Engineer: The target is a putative auto-transporter adhesin head GIN domain-containing protein: MGAASLTACSVGSDEGSTVPASGSGPTRTYAVEGFDRIAVAGGDDVDVRAGTAFSVRAEGPADELDRLRIARDGRDLVIGRQKRVFGFGGGKGVKVFVTLPRLSEANIVGSGTMTVDRIEGTTFEANIAGSGDLNIAALTTDAAEVNIAGAGTLRAGGAIKRLEANVMGSGSLDAAGLRVGEADVTVAGSGNVRAAVSGRAKVELMGSGNVDLGAAAQCDVSKKGSGSVRCGR

The starting binder is a nanobody: QVQLVESGGGLVQSGDSLRLSCTASGRISDFYEVGWYRQAPGKRRELVADILGERYKFYADSVKGRFTISRDNTKDTVYLQMNSLKPEDTAVYYCNAVHVETEEDYWGKGTQVTVSS

Backbone model:
């Protein structure tokens, strides 16, 4: 009975392509371009700069750089390590330097630190899972979404029209220097959110965390637990 | 303190399919990298497939197009769907996960896959 035809190859090819390194010493370069999203998995640090051309290079001890995996997955540059099934260590001292025209999404998974000089455009999304940090010197977009799960911290300055911030766990959005038009803030757990909101804000706080949106905000607050909300006078 | 337990291995013929499962004793969402490795007799353990975060999947060249990795956080389980199996896929398959807070690796004890001609 039945020509039961299984379309086993219908699963898409949503997979990354590893970019080979050039160089063999303490500096490696990677020929990759056309990305506007960056993901960092693990403990390596990443310095991101806005510029007209794409550039990816890494510095560190050669044996640590040999384990660095730089990959392209659609719009994403993915920075991580190959597992050390025949080598040793989660050694330190690797830093990756990325230049691209515009960063629209940053994903921090693990304990690494990403530092970004400026982000411009219509939207920006940041996702932190684990204990890593994202530091943004100047964030200037119409909208930004920040999702922090775990213990990591996002720090930002600049100005945006709309903020959506979701903090689950004990991490923080530490952005006193970020001027925000309107905000939608959710904190579940013991984490913290600080920003300077000039307009309407909706705040949901569940647990023992703290939210401080400044004196100019007009807030609609739902709070359950022992945390605090400072919003308006 | 987290345990990873693999299942689904066995003896199959060339061209067959198998699905491996790896179940965590804790929340699999606490791990930023999960994956499958394999070790054939006399060979080094090698990466088969992994997932970074929730969405970035990577495969060894030898399995691209035949194997699919996935994770289901509601079941705390990572899967490896293995299609079009070949005798060279014969190995012990190990689950691996890296914890987001501690960055420690956790390994399962492995499950045997044997593919006969």
């Amino acid at each position: 009975m039945g020509a039961a035809s299984l379309t086993a190859c219908s699963v898409g090819s949503d997979e990354g392509s590893t970019v080979p390194a050039s160089g063999s010493g303490p500096t490696r370069t990677y020929a990759v371009e056309g990305f506007d999203r960056i993901a960092v998995a693990g403990g390596d640090d990443v310095d991101v700069r806005a510029g007209t051309a794409f550039s990816v290079r890494a510095e560190g001890p050669a044996d640590e750089l040999d384990r660095l995996r730089i990959a392209r997955d659609g719009r994403d540059l993915v920075i991580g390590r190959q597992k050390r099934v025949f080598g040793f260590g989660g050694g330190k001292g690797v830093k990756v330097f990325v230049t691209l025209p515009r960063l629209s999404e940053a994903n921090i998974v693990g304990s690494g630190t990403m530092t970004v000089d400026r982000i411009e455009g219509t939207t920006f999304e940041a996702n932190i899972a684990g204990s890593g940090d994202l530091n943004i010197a100047a964030l200037t977009t119409d909208a930004a979404e920040v999702n922090i799960a775990g213990a990591g911290t996002l720090r930002a300055g600049g100005a945006i029209k709309r903020l959506e911030a979701n903090v689950m766990g004990s991490g923080s959005l530490d952005a006193a220097g970020l001027r925000v038009g309107e905000a939608d803030v959710t904190v579940a757990g013991s984490g913290n959110v600080r920003a300077a909101v000039s307009g309407r804000a909706k705040v949901e706080l569940m647990g023992s965390g703290n939210v401080d949106l400044g004196a100019a905000a007009q807030c609609d607050v739902s709070k359950k637990g022992s945390g605090s909300v400072r919003c308006g006078r | 303190q987290v345990q990873l337990v693999e299942s689904g291995g066995g003896l199959v013929q060339s061209g067959d399919s198998l699905r491996l499962s790896c179940t965590a004793s804790g929340r699999i969402s606490d791990f930023y990298e999960v994956g499958w490795y394999r070790q054939a007799p006399g060979k080094r353990r090698e990466l088969v497939a992994d997932i970074l975060g929730e969405r970035y999947k990577f495969y060894a060249d030898s399995v691209k197009g035949r194997f699919t990795i996935s994770r289901d956080n509601t079941k705390d389980t990572v899967y490896l769907q293995m299609n079009s199996l070949k005798p060279e896929d014969t190995a012990v398959y190990y689950c691996n996960a890296v914890h987001v807070e501690t960055e420690e690796d956790y390994w399962g004890k492995g499950t045997q896959v044997t593919v006969s001609s």

Where do they meet?

Analyst: All structures and binding effects here are predictions, not experimental results. Numbering runs sequentially along each chain, without an antibody scheme.

The binder's CDR2 lies across target strands, where hydrophobic Ala39, Ala41, Ala71, Val78 and Val109 sit among charged Arg69, Asp73, Asp76 and Glu105. CDR1 also touches this face, while CDR3 and the framework reach target loops carrying Lys83, Ser111 and Gly130.

Engineer: What do Asp50Tyr and Arg55Lys do in CDR2?

Analyst: Predicted binding is reduced. Lys55 keeps arginine's salt bridges to target Asp76 and Glu105, but Tyr50 gives up the one to Arg69. The binder shifts and loses a backbone hydrogen bond to target Gly16. The missing charge pair is a plausible cause.

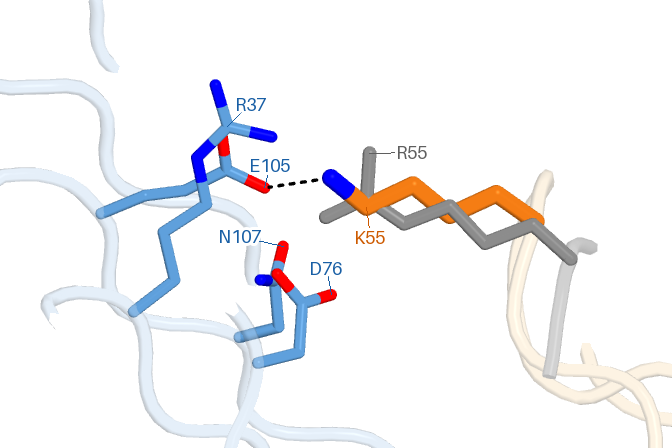
Arg55Lys is shown with the old side chain gray, the new one orange, and target Arg37, Asp76 and Glu105 blue. Only one of the repeated predictions is pictured each time, with dashes for its possible hydrogen bonds; only those that persist from model to model count as bonds in the text.

Engineer: And Asp50Tyr with Phe58Leu?

Analyst: That is expected to hurt greatly. In the parent, Asp50 pairs with target Arg69, and Phe58 rests against Gly16, Arg69, Ala71 and Val78. The candidate has no reliable placement, perhaps because both partners of Arg69 change together.

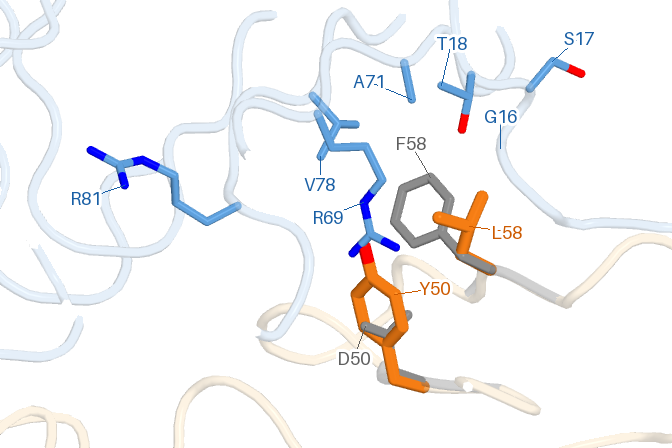
Phe58Leu and Asp50Tyr are overlaid on the parent's pose near target Gly16, Arg69, Ala71 and Val78.

Engineer: What about Tyr32Phe in CDR1 with Phe58Tyr?

Analyst: The pair is computed to be unfavorable. It removes a hydroxyl from the ring against target Ala41, Gly42 and Val109, and adds one to the ring against Val78. The new contacts are uncertain, so they cannot explain the loss.

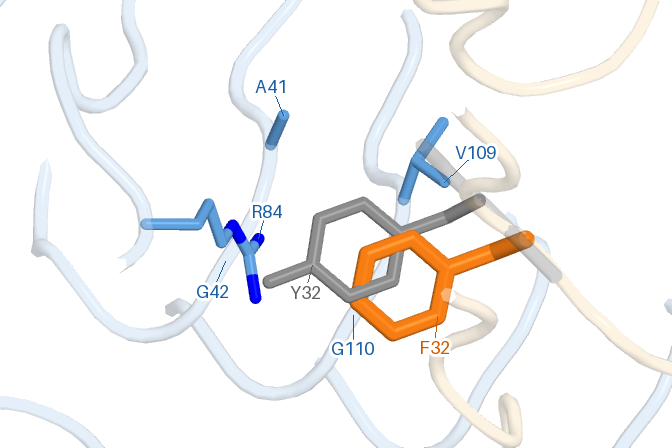
Tyr32Phe appears beside target Ala41, Gly42 and Val109.

Engineer: How do Arg55Ile and Tyr56Asn fare in CDR2?

Analyst: Predicted binding is sharply reduced. Isoleucine cannot form Arg55's salt bridges, and asparagine lacks the ring that Tyr56 lays over target Ala39, Asp73, Asp76 and Val78. Either loss could matter, and no dependable pose emerges.

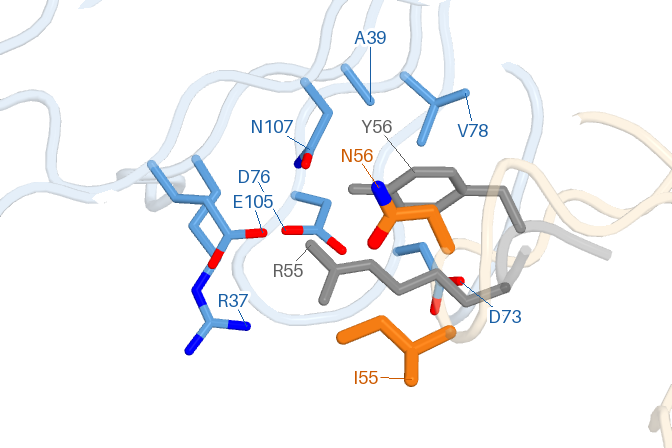
Tyr56Asn and Arg55Ile are drawn with target Asp73, Asp76, Val78 and Glu105.

Engineer: Suppose the same loop takes Arg55Glu and Tyr59Lys.

Analyst: That candidate is less likely to bind, by the model. Its geometry is unresolved, but glutamate might repel the target acids that Arg55 pairs with. The other edit removes the ring lying against target Glu15.

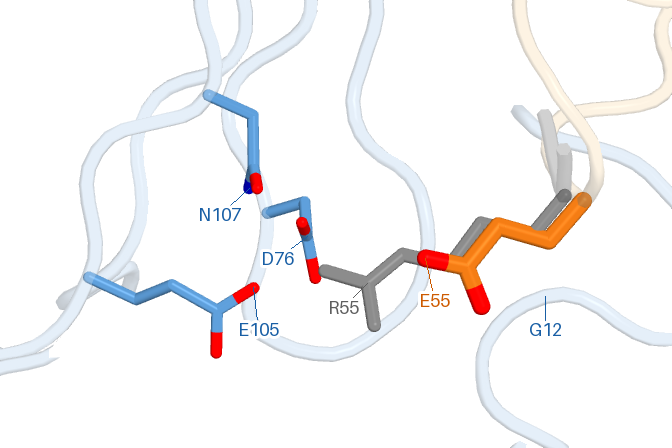
Arg55Glu is shown near target Asp76, Glu105 and Asn107.

Engineer: What about Val34Leu in CDR1 and Val100Ile in CDR3?

Analyst: Predicted binding is improved, and this becomes the parent. Val100 touches target Gly130, while the larger isoleucine also reaches Ala129. Position 34 has no consistent target contact before or after. The added packing may explain the gain, though neither edit is tested alone.

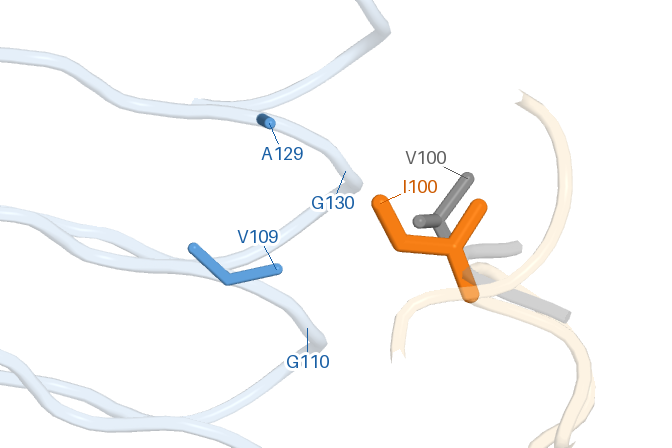
Val100Ile appears with target Val109, Ala129 and Gly130.

Engineer: From there, what do Tyr56Val and Phe58Thr do?

Analyst: They are predicted to be harmful. Val56 meets target Ala71 and Val78 but lacks tyrosine's hydrogen bond to Asp76, and Thr58 only grazes Thr18 and Arg69. The binder shifts, separating its Arg55 from target Glu105. Small side chains probably cannot cover the surface the rings do.

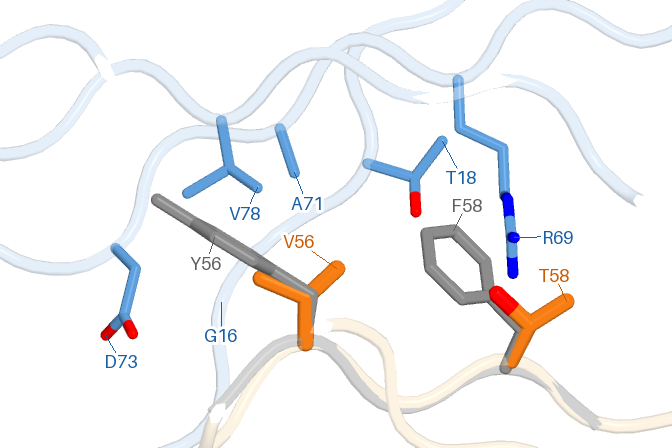
Tyr56Val and Phe58Thr are shown near target Arg69, Ala71 and Val78, with the parent overlaid on the new pose.

Engineer: And Arg55Gln with Tyr56Lys?

Analyst: This is computed to be strongly unfavorable. The edits remove Arg55's charge and Tyr56's ring, both at target Asp76, and the binder cannot be placed reliably. A positive charge one position along apparently does not compensate.

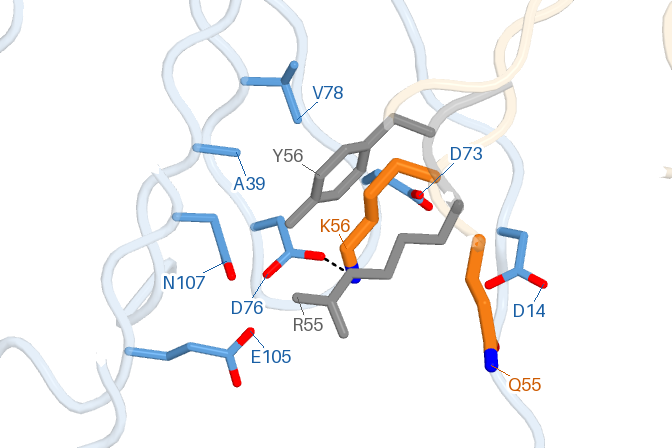
Tyr56Lys and Arg55Gln appear beside target Asp73, Asp76 and Glu105.

Engineer: What happens with Glu103Asp and Glu104Thr in CDR3?

Analyst: Predicted binding is essentially unchanged, so the parent stays. The shorter acid at 103 still hydrogen-bonds to target Ser111, and neither residue at 104 makes a lasting contact, which may explain the tolerance.

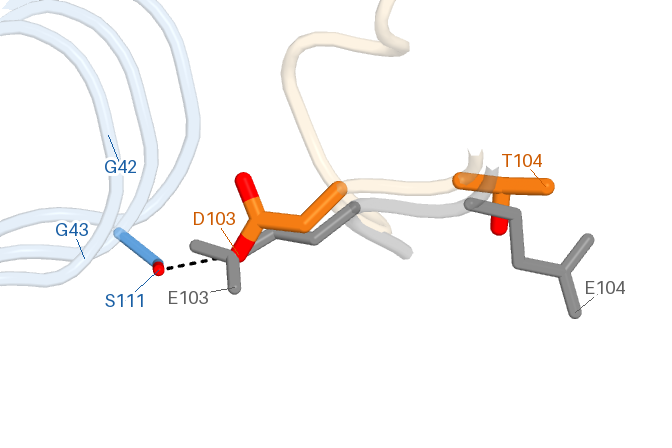
Glu103Asp and Glu104Thr are drawn with target Gly42, Gly43 and Ser111.

Engineer: How about Glu33Arg in CDR1 with Gly53Met in CDR2?

Analyst: The pair is expected to help, and both edits carry forward. Glycine hardly reaches target Val109, whereas methionine covers Ala39, Val40, Ala41 and Val109. Arg33 trades a salt bridge with target Lys83 for a hydrogen bond to the Arg81 backbone, and sits near the like-charged Arg69. Covering the hydrophobic patch seems the likelier benefit.

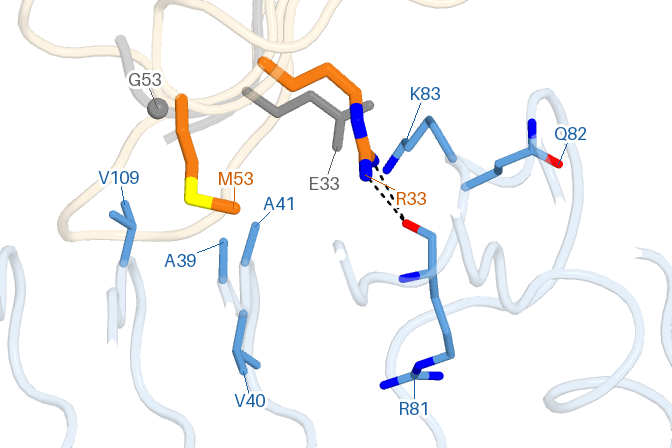
Gly53Met and Glu33Arg are shown with target Ala39, Val40, Ala41, Arg81, Lys83 and Val109.

Engineer: What if Met53Gly is combined with Glu103Asp?

Analyst: Predicted binding is reduced. Methionine's packing disappears, and Asp103 loses glutamate's hydrogen bonds to target Ser111. Glu103Asp is predicted to be harmless in its earlier pairing, which points toward Met53, but its poorer contacts here may contribute.

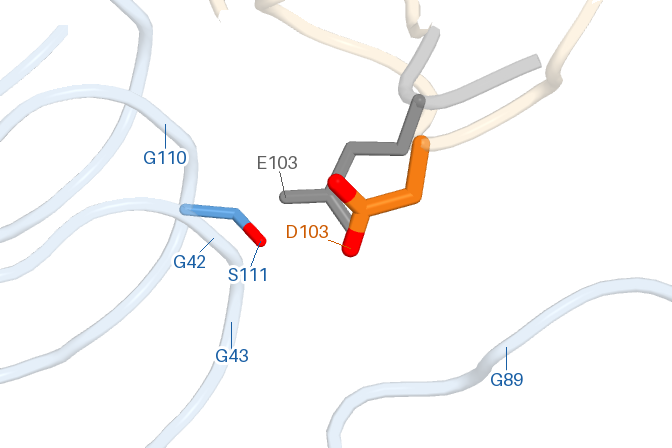
Glu103Asp appears near target Gly42, Gly43 and Ser111.

Engineer: And Tyr56Asn with Ile100Leu?

Analyst: By the model, this candidate is far less likely to bind. It removes the ring over target Asp76 and Val78 and reshapes the side chain against Val109 and Ala129. As with the earlier Asn56 candidate, no trustworthy pose results, suggesting that the ring matters.

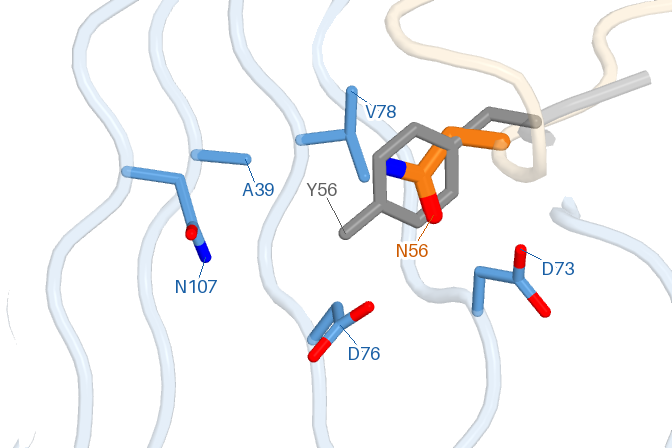
Tyr56Asn is drawn beside target Ala39, Asp73, Asp76 and Val78.

Engineer: What do Arg33Phe and, in CDR2, Leu52Asp do?

Analyst: They are predicted to be very harmful. In the parent, Arg33 bonds to the backbone of target Arg81, and Leu52 lies against Ala41. Burying an acid there could be costly, though the new arrangement is too uncertain to tell.

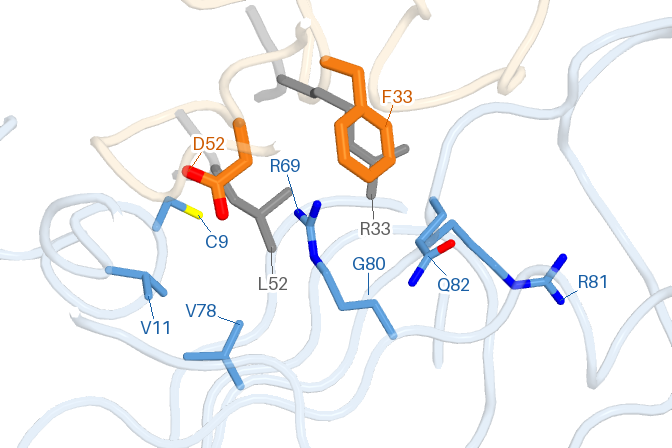
Arg33Phe and Leu52Asp appear with target Arg69, Val78 and Arg81.

Engineer: How about Tyr32Arg and Tyr59Phe?

Analyst: Predicted binding is greatly reduced. Phe59 still meets target Glu15, but Arg32 leaves Ala41 and Gly42, lying against Val109 and Ala129. The binder shifts, its Asp50 losing target Arg69 and its Met53 losing Ala39 and Val40. Tyr32 may help hold the binder in register.

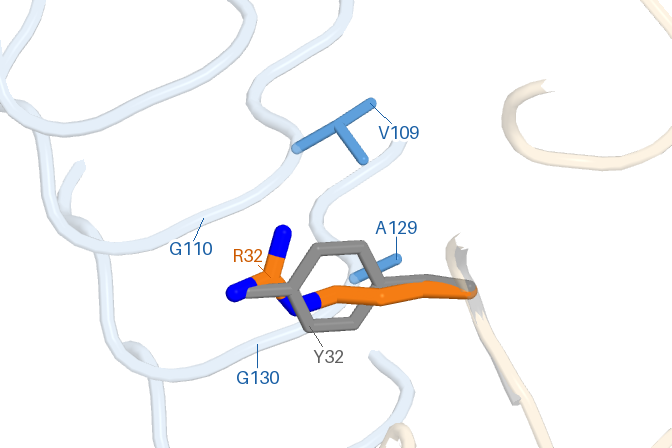
Tyr32Arg is shown near target Val109 and Ala129, with the parent overlaid on the new pose.

Engineer: What about Arg33Glu with Tyr56His?

Analyst: This is computed to be favorable and becomes the parent. Glu33 regains its salt bridge to target Lys83, which the binder's Tyr37, Asn96 and Trp107 now also contact. His56 no longer touches target Ala39, but keeps a ring on Val78 and hydrogen-bonds to Asp73 as well as Asp76. Better charge matching and the added bond could both contribute.

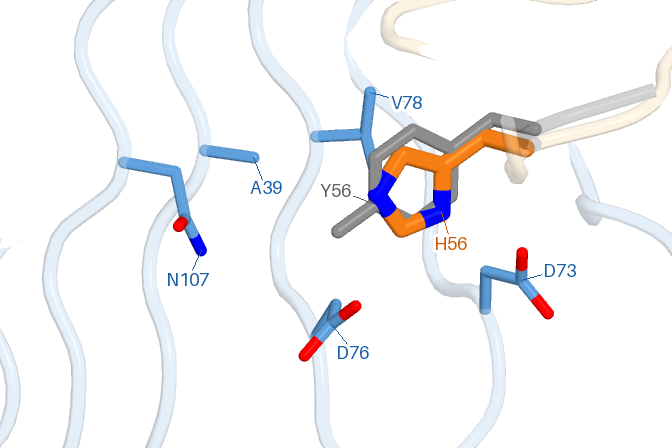
Tyr56His appears beside target Asp73, Asp76 and Val78.

Engineer: And Leu52Glu with Ile100Glu?

Analyst: These are expected to hurt badly. Glu52 gains a salt bridge to target Arg69 but gives up leucine's contact with Ala41. Glu100 only brushes target Val109 and Ala129, where isoleucine sits closely. The new charge pair apparently cannot repay the lost hydrophobic packing.

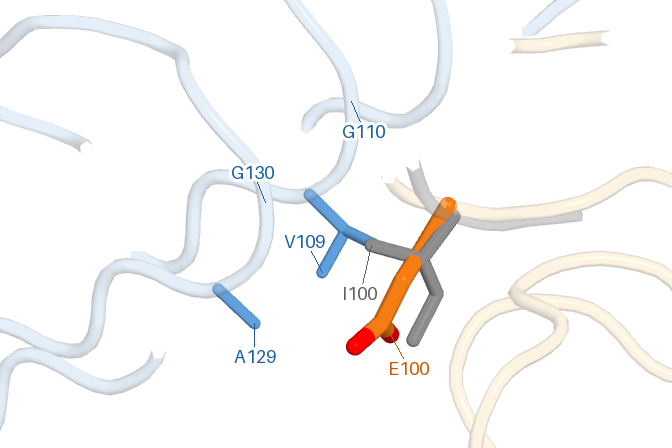
Ile100Glu is drawn with target Val109, Gly110, Ala129 and Gly130.

Engineer: What comes of Asp50Tyr with Phe58Trp?

Analyst: Predicted binding is much reduced. The salt bridge from position 50 to target Arg69 disappears. Trp58 still touches Arg69 but loses phenylalanine's contacts with Gly16, Ala71 and Val78, so the bulkier pair may fit poorly.

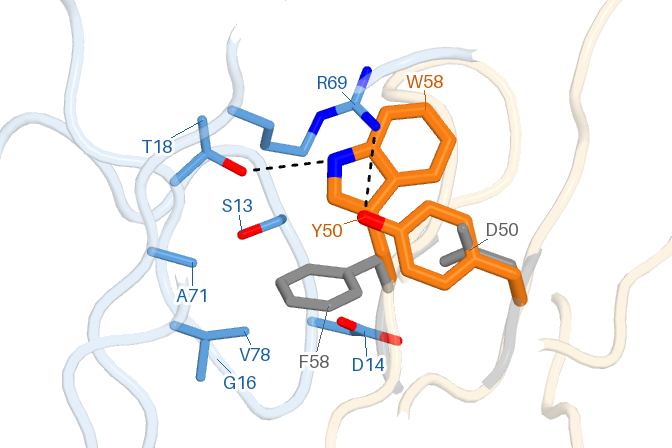
Phe58Trp and Asp50Tyr appear near target Gly16, Arg69, Ala71 and Val78.

Engineer: Which design is best overall?

Analyst: The one carrying Val34Leu, Gly53Met, Tyr56His and Val100Ile, with Glu33 restored. Its predicted binding is greatly improved over the start, and its interface is modelled with confidence: QVQLVESGGGLVQSGDSLRLSCTASGRISDFYELGWYRQAPGKRRELVADILMERHKFYADSVKGRFTISRDNTKDTVYLQMNSLKPEDTAVYYCNAVHIETEEDYWGKGTQVTVSS

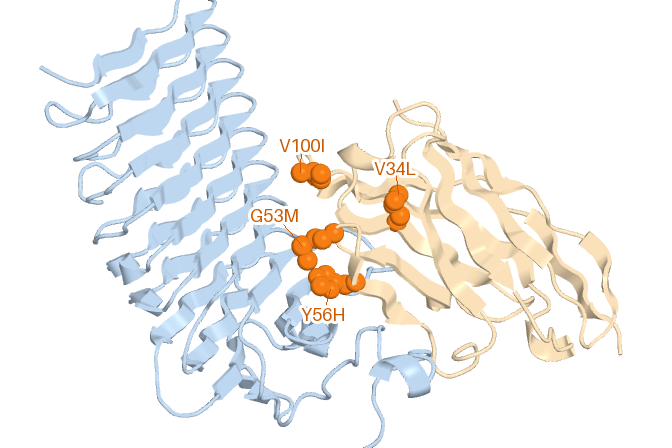
The whole final complex shows the target pale blue, the binder pale orange, and side chains that differ from the start as orange spheres.

Engineer: So what does this target want from a binder?

Analyst: The predictions favor hydrophobic cover for the target's Ala39, Ala41, Val109 and Ala129, supplied by the binder's Tyr32, Leu52, Met53 and Ile100. They also favor rings in CDR2: phenylalanine at 58 over target Ala71 and Val78, and a hydrogen-bonding ring such as histidine at 56 beside Asp73 and Asp76.

Around these, they favor matched charges, with binder Asp50 against target Arg69, Glu33 against Lys83, and Arg55 against Asp76 and Glu105. Binder Glu103 adds hydrogen bonds to target Ser111.

They argue against acids at 52 and 100, losing the ring at 56, tyrosine at 50, and replacing Tyr32, Arg55 or Phe58. Because the edits come in pairs, each single-position preference remains an inference.